The target is the ribosomal silencing factor RsfS from Planctomycetota.

Target sequence: MIPEKEKKKAENFAVEMARLISDRHFSDVVVLDLCGQNPAVEYLVIATGTSDRQTRSVAEELVKEAKHTGFEAFGKAGCEQGRWILLDFVDVVVHLFESEFREYYDLELLWGDAKQIQWQEN

Starting binder sequence: RRYFRVPLGPKRRGEPEGEYIALRAEAYTPEQLAALAERAEARQRRLLASDPRFAGYDPVPPRIEEVQ

Every structure and outcome here comes from computed predictions, and no affinity has been measured.

## Leu36 to Phe

The template, meaning the best design so far, begins as the starting binder. Its Leu36 sits in a helix and rests against the target's Leu110. If Leu36 is swapped to Phe, is the complex predicted to be more or less stable?

Less stable, so Leu stays. The ring reaches the target's Tyr105 and Leu107 as well as Leu110, and binder Tyr28 also meets Leu110, but binder Gln32 loses touch with the target's Trp111. The extra bulk may disturb the neighbouring fit.

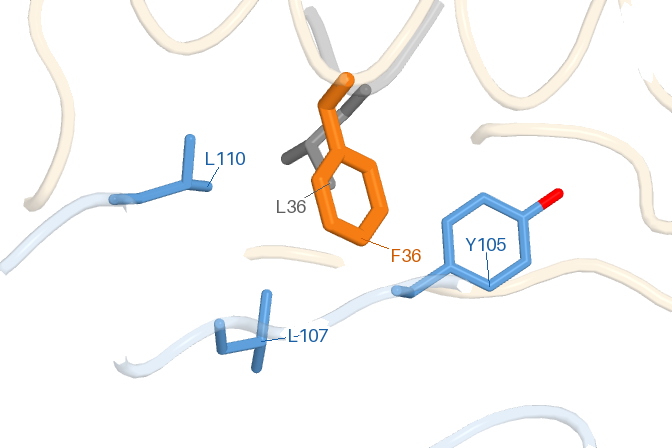
Leu36 to Phe beside Tyr105, Leu107 and Leu110, with the old side chain gray, the new one orange and the target's residues blue. Dashes in these pictures mark polar contacts in a single prediction; some don't hold up in repeat predictions, and the text doesn't count them.

## Glu19 to Leu

Binder Glu19, in a loop, lies against the target's Cys79 and Glu80 and hydrogen-bonds to the backbone of Glu80 and Gln81. Would a swap to Leu hurt the binder's grip?

Yes, binding is predicted to weaken, and Glu stays. Leu touches only Gln81. It removes a negative charge from beside Glu80, but its side chain cannot form hydrogen bonds, which probably costs more than the relief is worth.

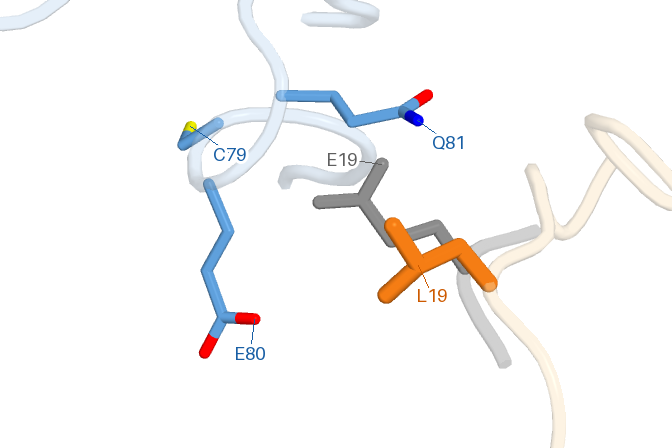
Glu19 to Leu, with the target's Cys79, Glu80 and Gln81.

## Leu36 to Met

If the binder's helical Leu36, which leans on the target's Leu110, becomes Met, does the binder hold on any differently?

Yes, it loses some hold in the model, and the swap is dropped. Met reaches the target's Tyr105, Leu107 and Leu110, and binder Val6, Pro7 and Ala40 pick up contacts. However, binder Arg39 loses its hydrogen bonds to Tyr104 and Tyr105, and Glu19 its bond to Gln81. As with Phe, a longer reach seems to unsettle contacts elsewhere.

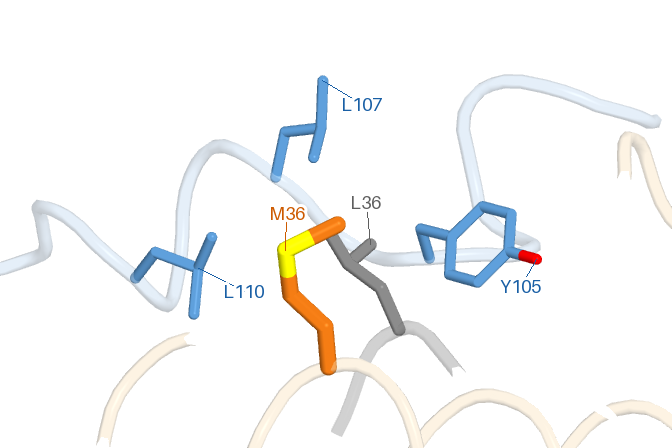
Leu36 to Met, with the target's Tyr105, Leu107 and Leu110.

## Ala22 to Ile

Ala22, on the binder's second strand, only grazes the target's Ala77 and Leu86. Does a swap to Ile damage binding?

It does; predicted binding suffers, so Ala remains. Ile makes no more contact than Ala, while binder Glu19 loses its hydrogen bond to the Gln81 backbone. The branched side chain may nudge the nearby loop, though the contacts give little to go on.

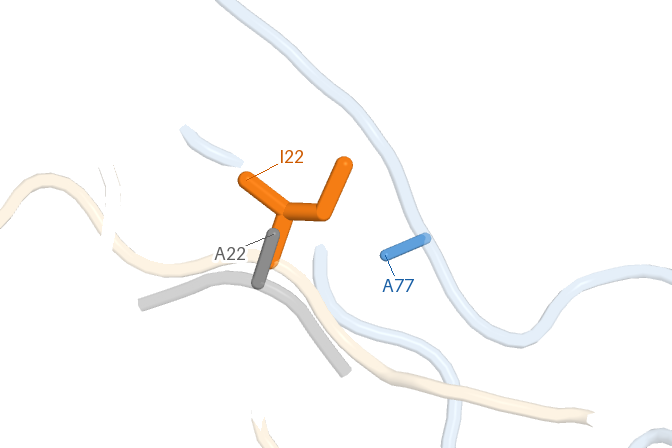
Ala22 to Ile, with the target's Ala77.

## Ile21 to Trp

Ile21, on the same binder strand, nestles against the target's Gly78, Trp84 and Leu86. Is a mutant with Trp here expected to keep, gain or lose binding?

It is likely to lose a great deal, and Ile stays. The model cannot place this mutant reliably, so its contacts are unknown. Trp is hydrophobic like Ile, but probably too large for the space.

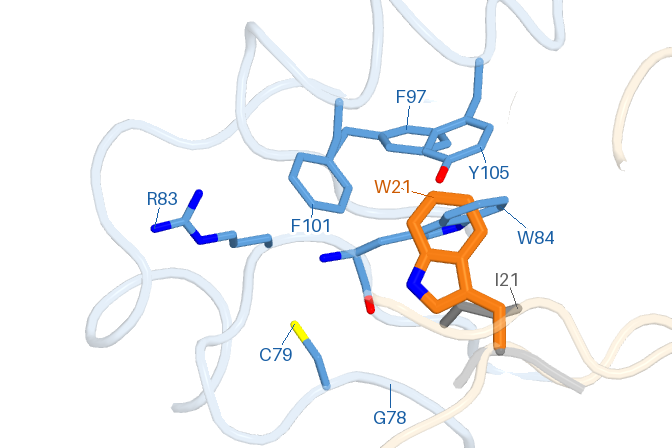
Ile21 to Trp, laid onto the template's pose, with target residues including Gly78, Trp84 and Phe101.

## Ile21 to Leu

If Leu replaces binder Ile21 against the target's Gly78, Trp84 and Leu86, would the complex be more or less stable?

Less stable by prediction, and the template is unchanged. No dependable pose emerges. Leu matches Ile in size but branches farther from the backbone, so shape may matter here, as may Ile's greater liking for strands.

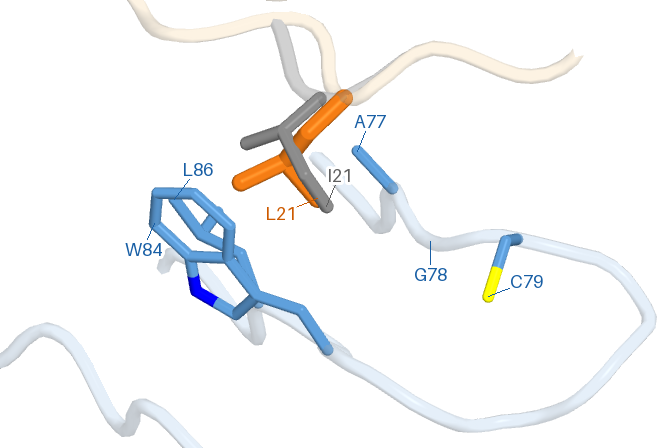
Ile21 to Leu, with target residues including Gly78, Trp84 and Leu86.

## Glu19 to Arg

Binder Glu19 hydrogen-bonds to the backbone of the target's Glu80 and Gln81, despite sharing Glu80's charge. Would a swap to Arg hurt the grip?

Yes, the modelled grip weakens, so Glu is kept. The mutant's placement is uncertain. Arg could in principle attract Glu80, but like Leu it cannot accept hydrogen bonds through its side chain, which may be what this stretch of backbone needs.

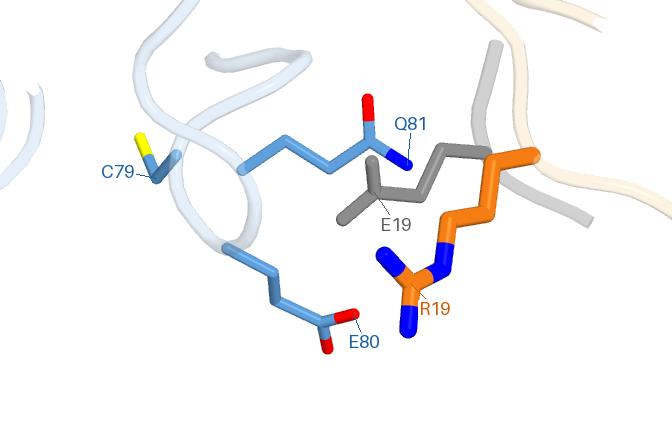
Glu19 to Arg, with the target's Cys79, Glu80 and Gln81.

## Leu8 to Ile

Leu8, in a binder loop, touches the target's Cys79, Trp84 and Phe101. With Ile swapped in, does the binder hold on any differently?

Yes, its predicted hold loosens, and Leu stays. Ile retains only Phe101. Binder Val6 gains a contact with Tyr105, but Glu19 loses its bond to Gln81. Branching next to the backbone probably leaves Ile less able to span this hydrophobic patch.

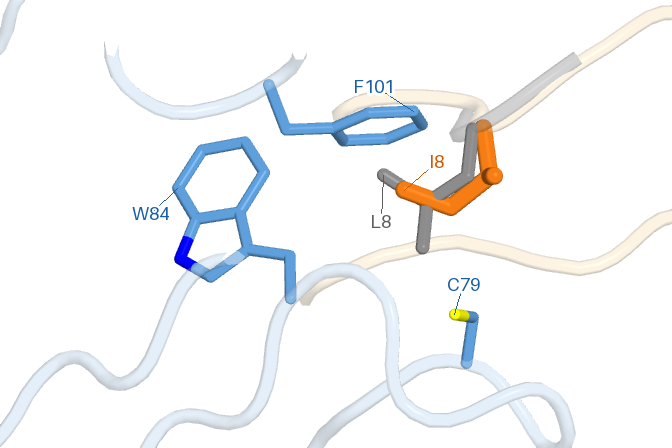
Leu8 to Ile, with the target's Cys79, Trp84 and Phe101.

## Leu36 to Glu

Binder Leu36 makes a nonpolar contact with the target's Leu110. Does swapping it to Glu damage binding?

It does; predicted binding suffers badly, and the swap is discarded. There is no trustworthy pose to inspect. A charge placed against a leucine would give up contact with water and get little in return, a plausible reason for the loss.

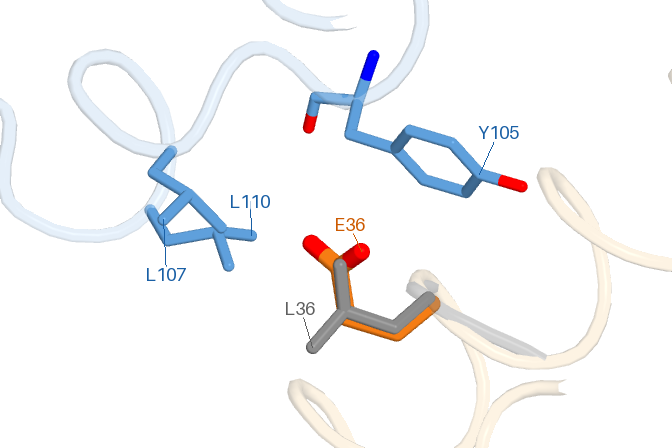
Leu36 to Glu, laid onto the template's pose, with the target's Tyr105, Leu107 and Leu110.

## Leu36 to Asp

Is a mutant with Asp in place of binder Leu36, the partner of the target's Leu110, expected to keep, gain or lose binding?

It is likely to lose heavily, so Leu remains. Again the model settles on no clear arrangement. Asp brings the same charge as Glu and also suits helices poorly. Both acids fare far worse than the template, while Phe and Met cost less, suggesting that this spot needs a nonpolar side chain.

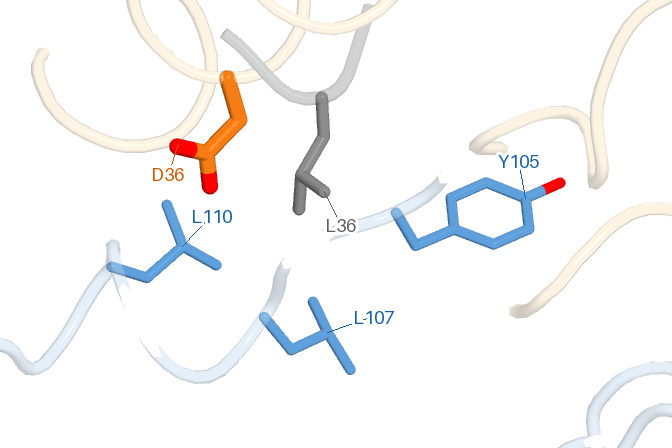
Leu36 to Asp, with the target's Tyr105, Leu107 and Leu110.

## Arg24 to His

Arg24, on the binder's second strand, lies against the target's Phe74, forms a salt bridge with Asp88 and hydrogen-bonds to the Val90 backbone. If it becomes His, would the complex be more or less stable?

Less stable in the prediction, and Arg stays. The resulting pose is too uncertain to read. His is shorter and mostly uncharged, so it probably cannot maintain the salt bridge.

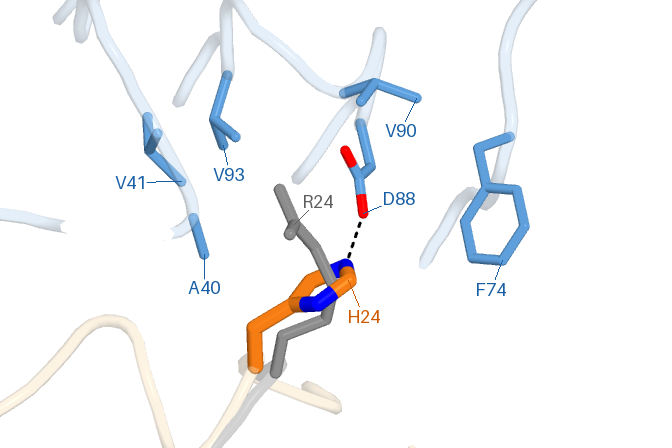
Arg24 to His, with target residues including Phe74, Asp88 and Val90.

## Arg39 to Phe

Arg39, in the binder's helix, lies along the target's Tyr104 and Tyr105, hydrogen-bonding to Tyr104 through its own backbone and also to the backbone of Tyr105. Would a swap to Phe hurt the grip?

Yes, predicted binding weakens sharply, and the swap is not kept. The mutant cannot be positioned with confidence. A ring might suit two tyrosines, but Phe is rigid and its side chain offers the target's backbone no hydrogen bond, either of which could explain the drop.

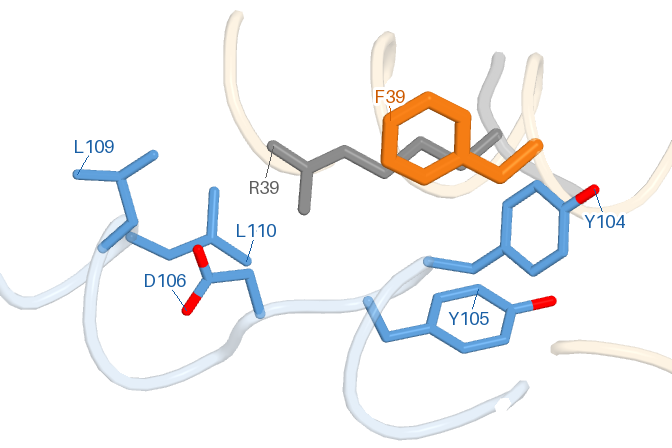
Arg39 to Phe, with target residues including Tyr104, Tyr105 and Asp106.

## Tyr20 to Phe

Tyr20, on the binder's second strand, just brushes the target's Gly78. If Phe is swapped in, does the binder hold on any differently?

Yes, it is predicted to hold on better, and this mutant becomes the template. Phe itself only skims Ala77 and Gly78. Elsewhere, binder Val6 meets Tyr105, Leu8 meets Gln81, and Glu19 gains a hydrogen bond to the Gly78 backbone. Removing the hydroxyl may help indirectly, by letting neighbouring residues settle against the target.

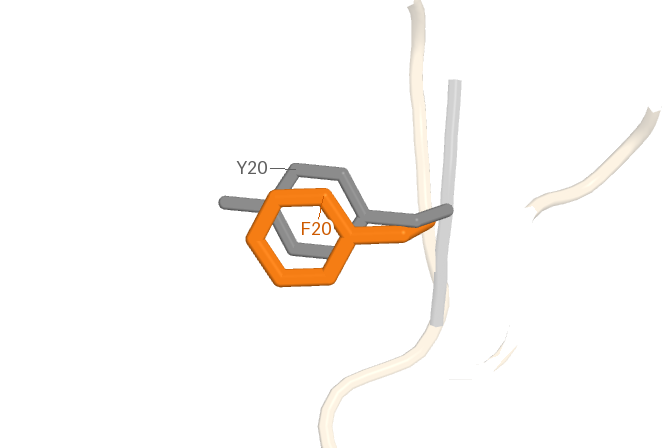
Tyr20 to Phe, with no target residue close enough to be drawn.

## Arg39 to Lys

In the new template, binder Arg39 rests on the target's Tyr104 and Tyr105 and hydrogen-bonds to the backbone of Tyr105 and Asp106. Does a swap to Lys damage binding?

It doesn't; predicted binding improves, and Lys joins Phe20 in the template. Lys keeps both tyrosine contacts and hydrogen-bonds to Tyr104 instead. Binder Arg24 regains contact with Phe74, while Val6 and Arg43 leave Tyr105. Unlike Phe, Lys preserves a flexible chain with a positive, hydrogen-bonding tip, and its slimmer end may fit better than Arg's.

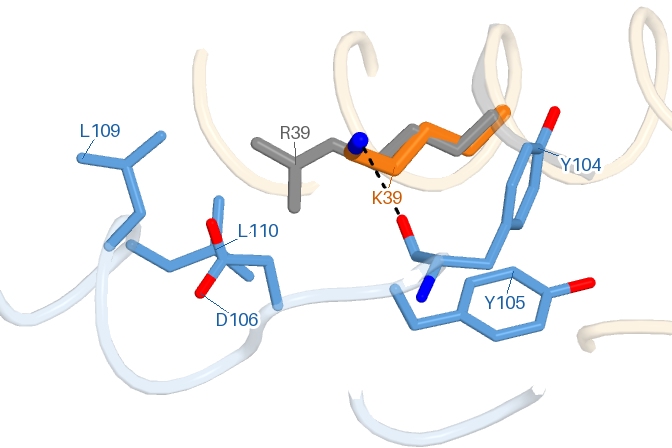
Arg39 to Lys, with target residues including Tyr104, Tyr105 and Asp106.

## Arg1 to Thr

Arg1, at the start of the binder's first strand, leans on the target's Phe74. Is a mutant with Thr here expected to keep, gain or lose binding?

It is likely to gain, and Thr1 is carried into the template. Thr hardly reaches Phe74, and no new contacts appear, so the interface does not explain the improvement. Thr's preference for strands is one possible factor.

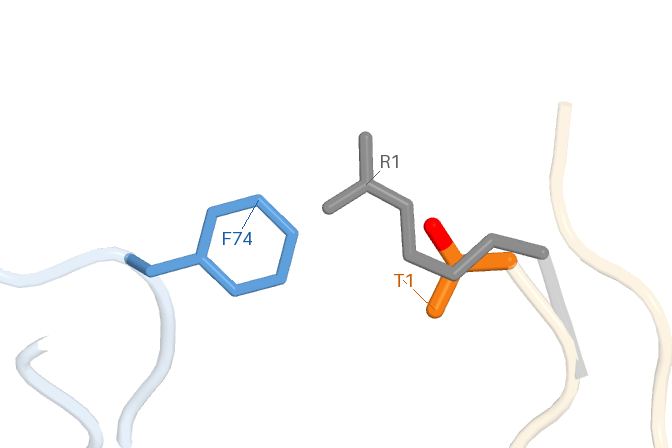
Arg1 to Thr, with the target's Phe74.

## Ile21 to Ala

Binder Ile21 now sits against the target's Ala77, Trp84 and Leu86. If it is swapped to Ala, would the complex be more or less stable?

Much less stable in the model, so Ile stays. Ala touches only Trp84, and binder Leu8 loses Gln81. New contacts from binder Thr1 to Phe74, and from Val6 to Trp84 and Tyr105, do not compensate. Ala probably leaves a gap. With Trp and Leu also falling short, this site appears to select for both size and shape.

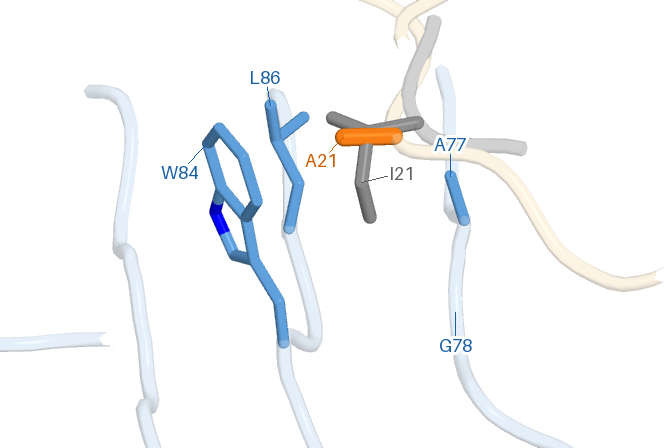
Ile21 to Ala, with the target's Ala77, Gly78, Trp84 and Leu86.

## Glu26 to Asp

Glu26, in a binder loop, touches the target's Ala40. Would a swap to Asp hurt the grip?

Yes, it is predicted to weaken binding, and Glu remains. Asp loses Ala40 and only grazes Asn38 and Pro39. The charge is the same, so the shorter reach is the likely cause.

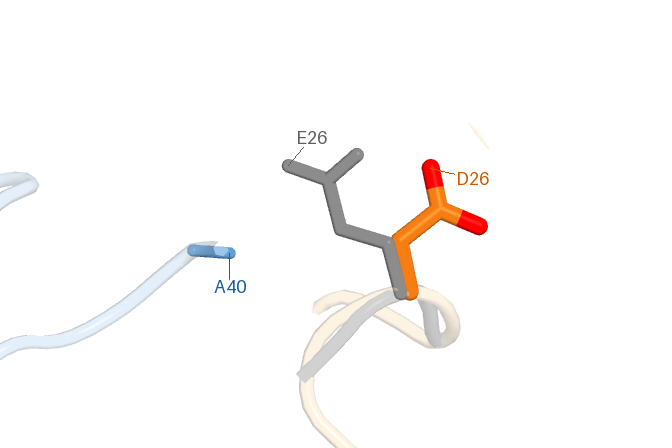
Glu26 to Asp, with the target's Ala40.

## What the target wants

The best design carries Arg1 to Thr, Tyr20 to Phe and Arg39 to Lys. It is predicted to bind far better than the starting binder, and its interface is modelled with confidence.

Final binder sequence: TRYFRVPLGPKRRGEPEGEFIALRAEAYTPEQLAALAEKAEARQRRLLASDPRFAGYDPVPPRIEEVQ

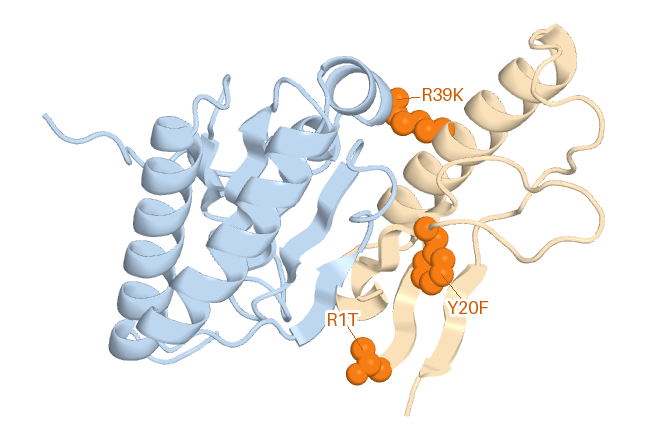
The final complex, with the target pale blue, the binder pale orange and the side chains that differ from the start as orange spheres.

The predictions favor closely fitted hydrophobic side chains at two binder positions: Ile21 against the target's Ala77, Trp84 and Leu86, and Leu36 against Leu110. Leu also beats Ile at position 8.

For polar contacts, they favor binder Glu19 along the target's backbone from Gly78 to Gln81, Arg24 paired with Asp88, and Lys39 beside Tyr104 and Tyr105. At the margins, they prefer Thr1, Phe20, a small Ala22 and the longer acid Glu26. Binder Ala27, Tyr28, Gln32 and Arg43 also contact the target, but remain untested.

The changes most strongly disfavored are an acid at 36, a much larger or smaller side chain at 21, and Phe at 39. Added bulk or a wider spread of contacts is no guarantee of better predicted binding, and every favored swap leaves a smaller side chain than the one it replaces.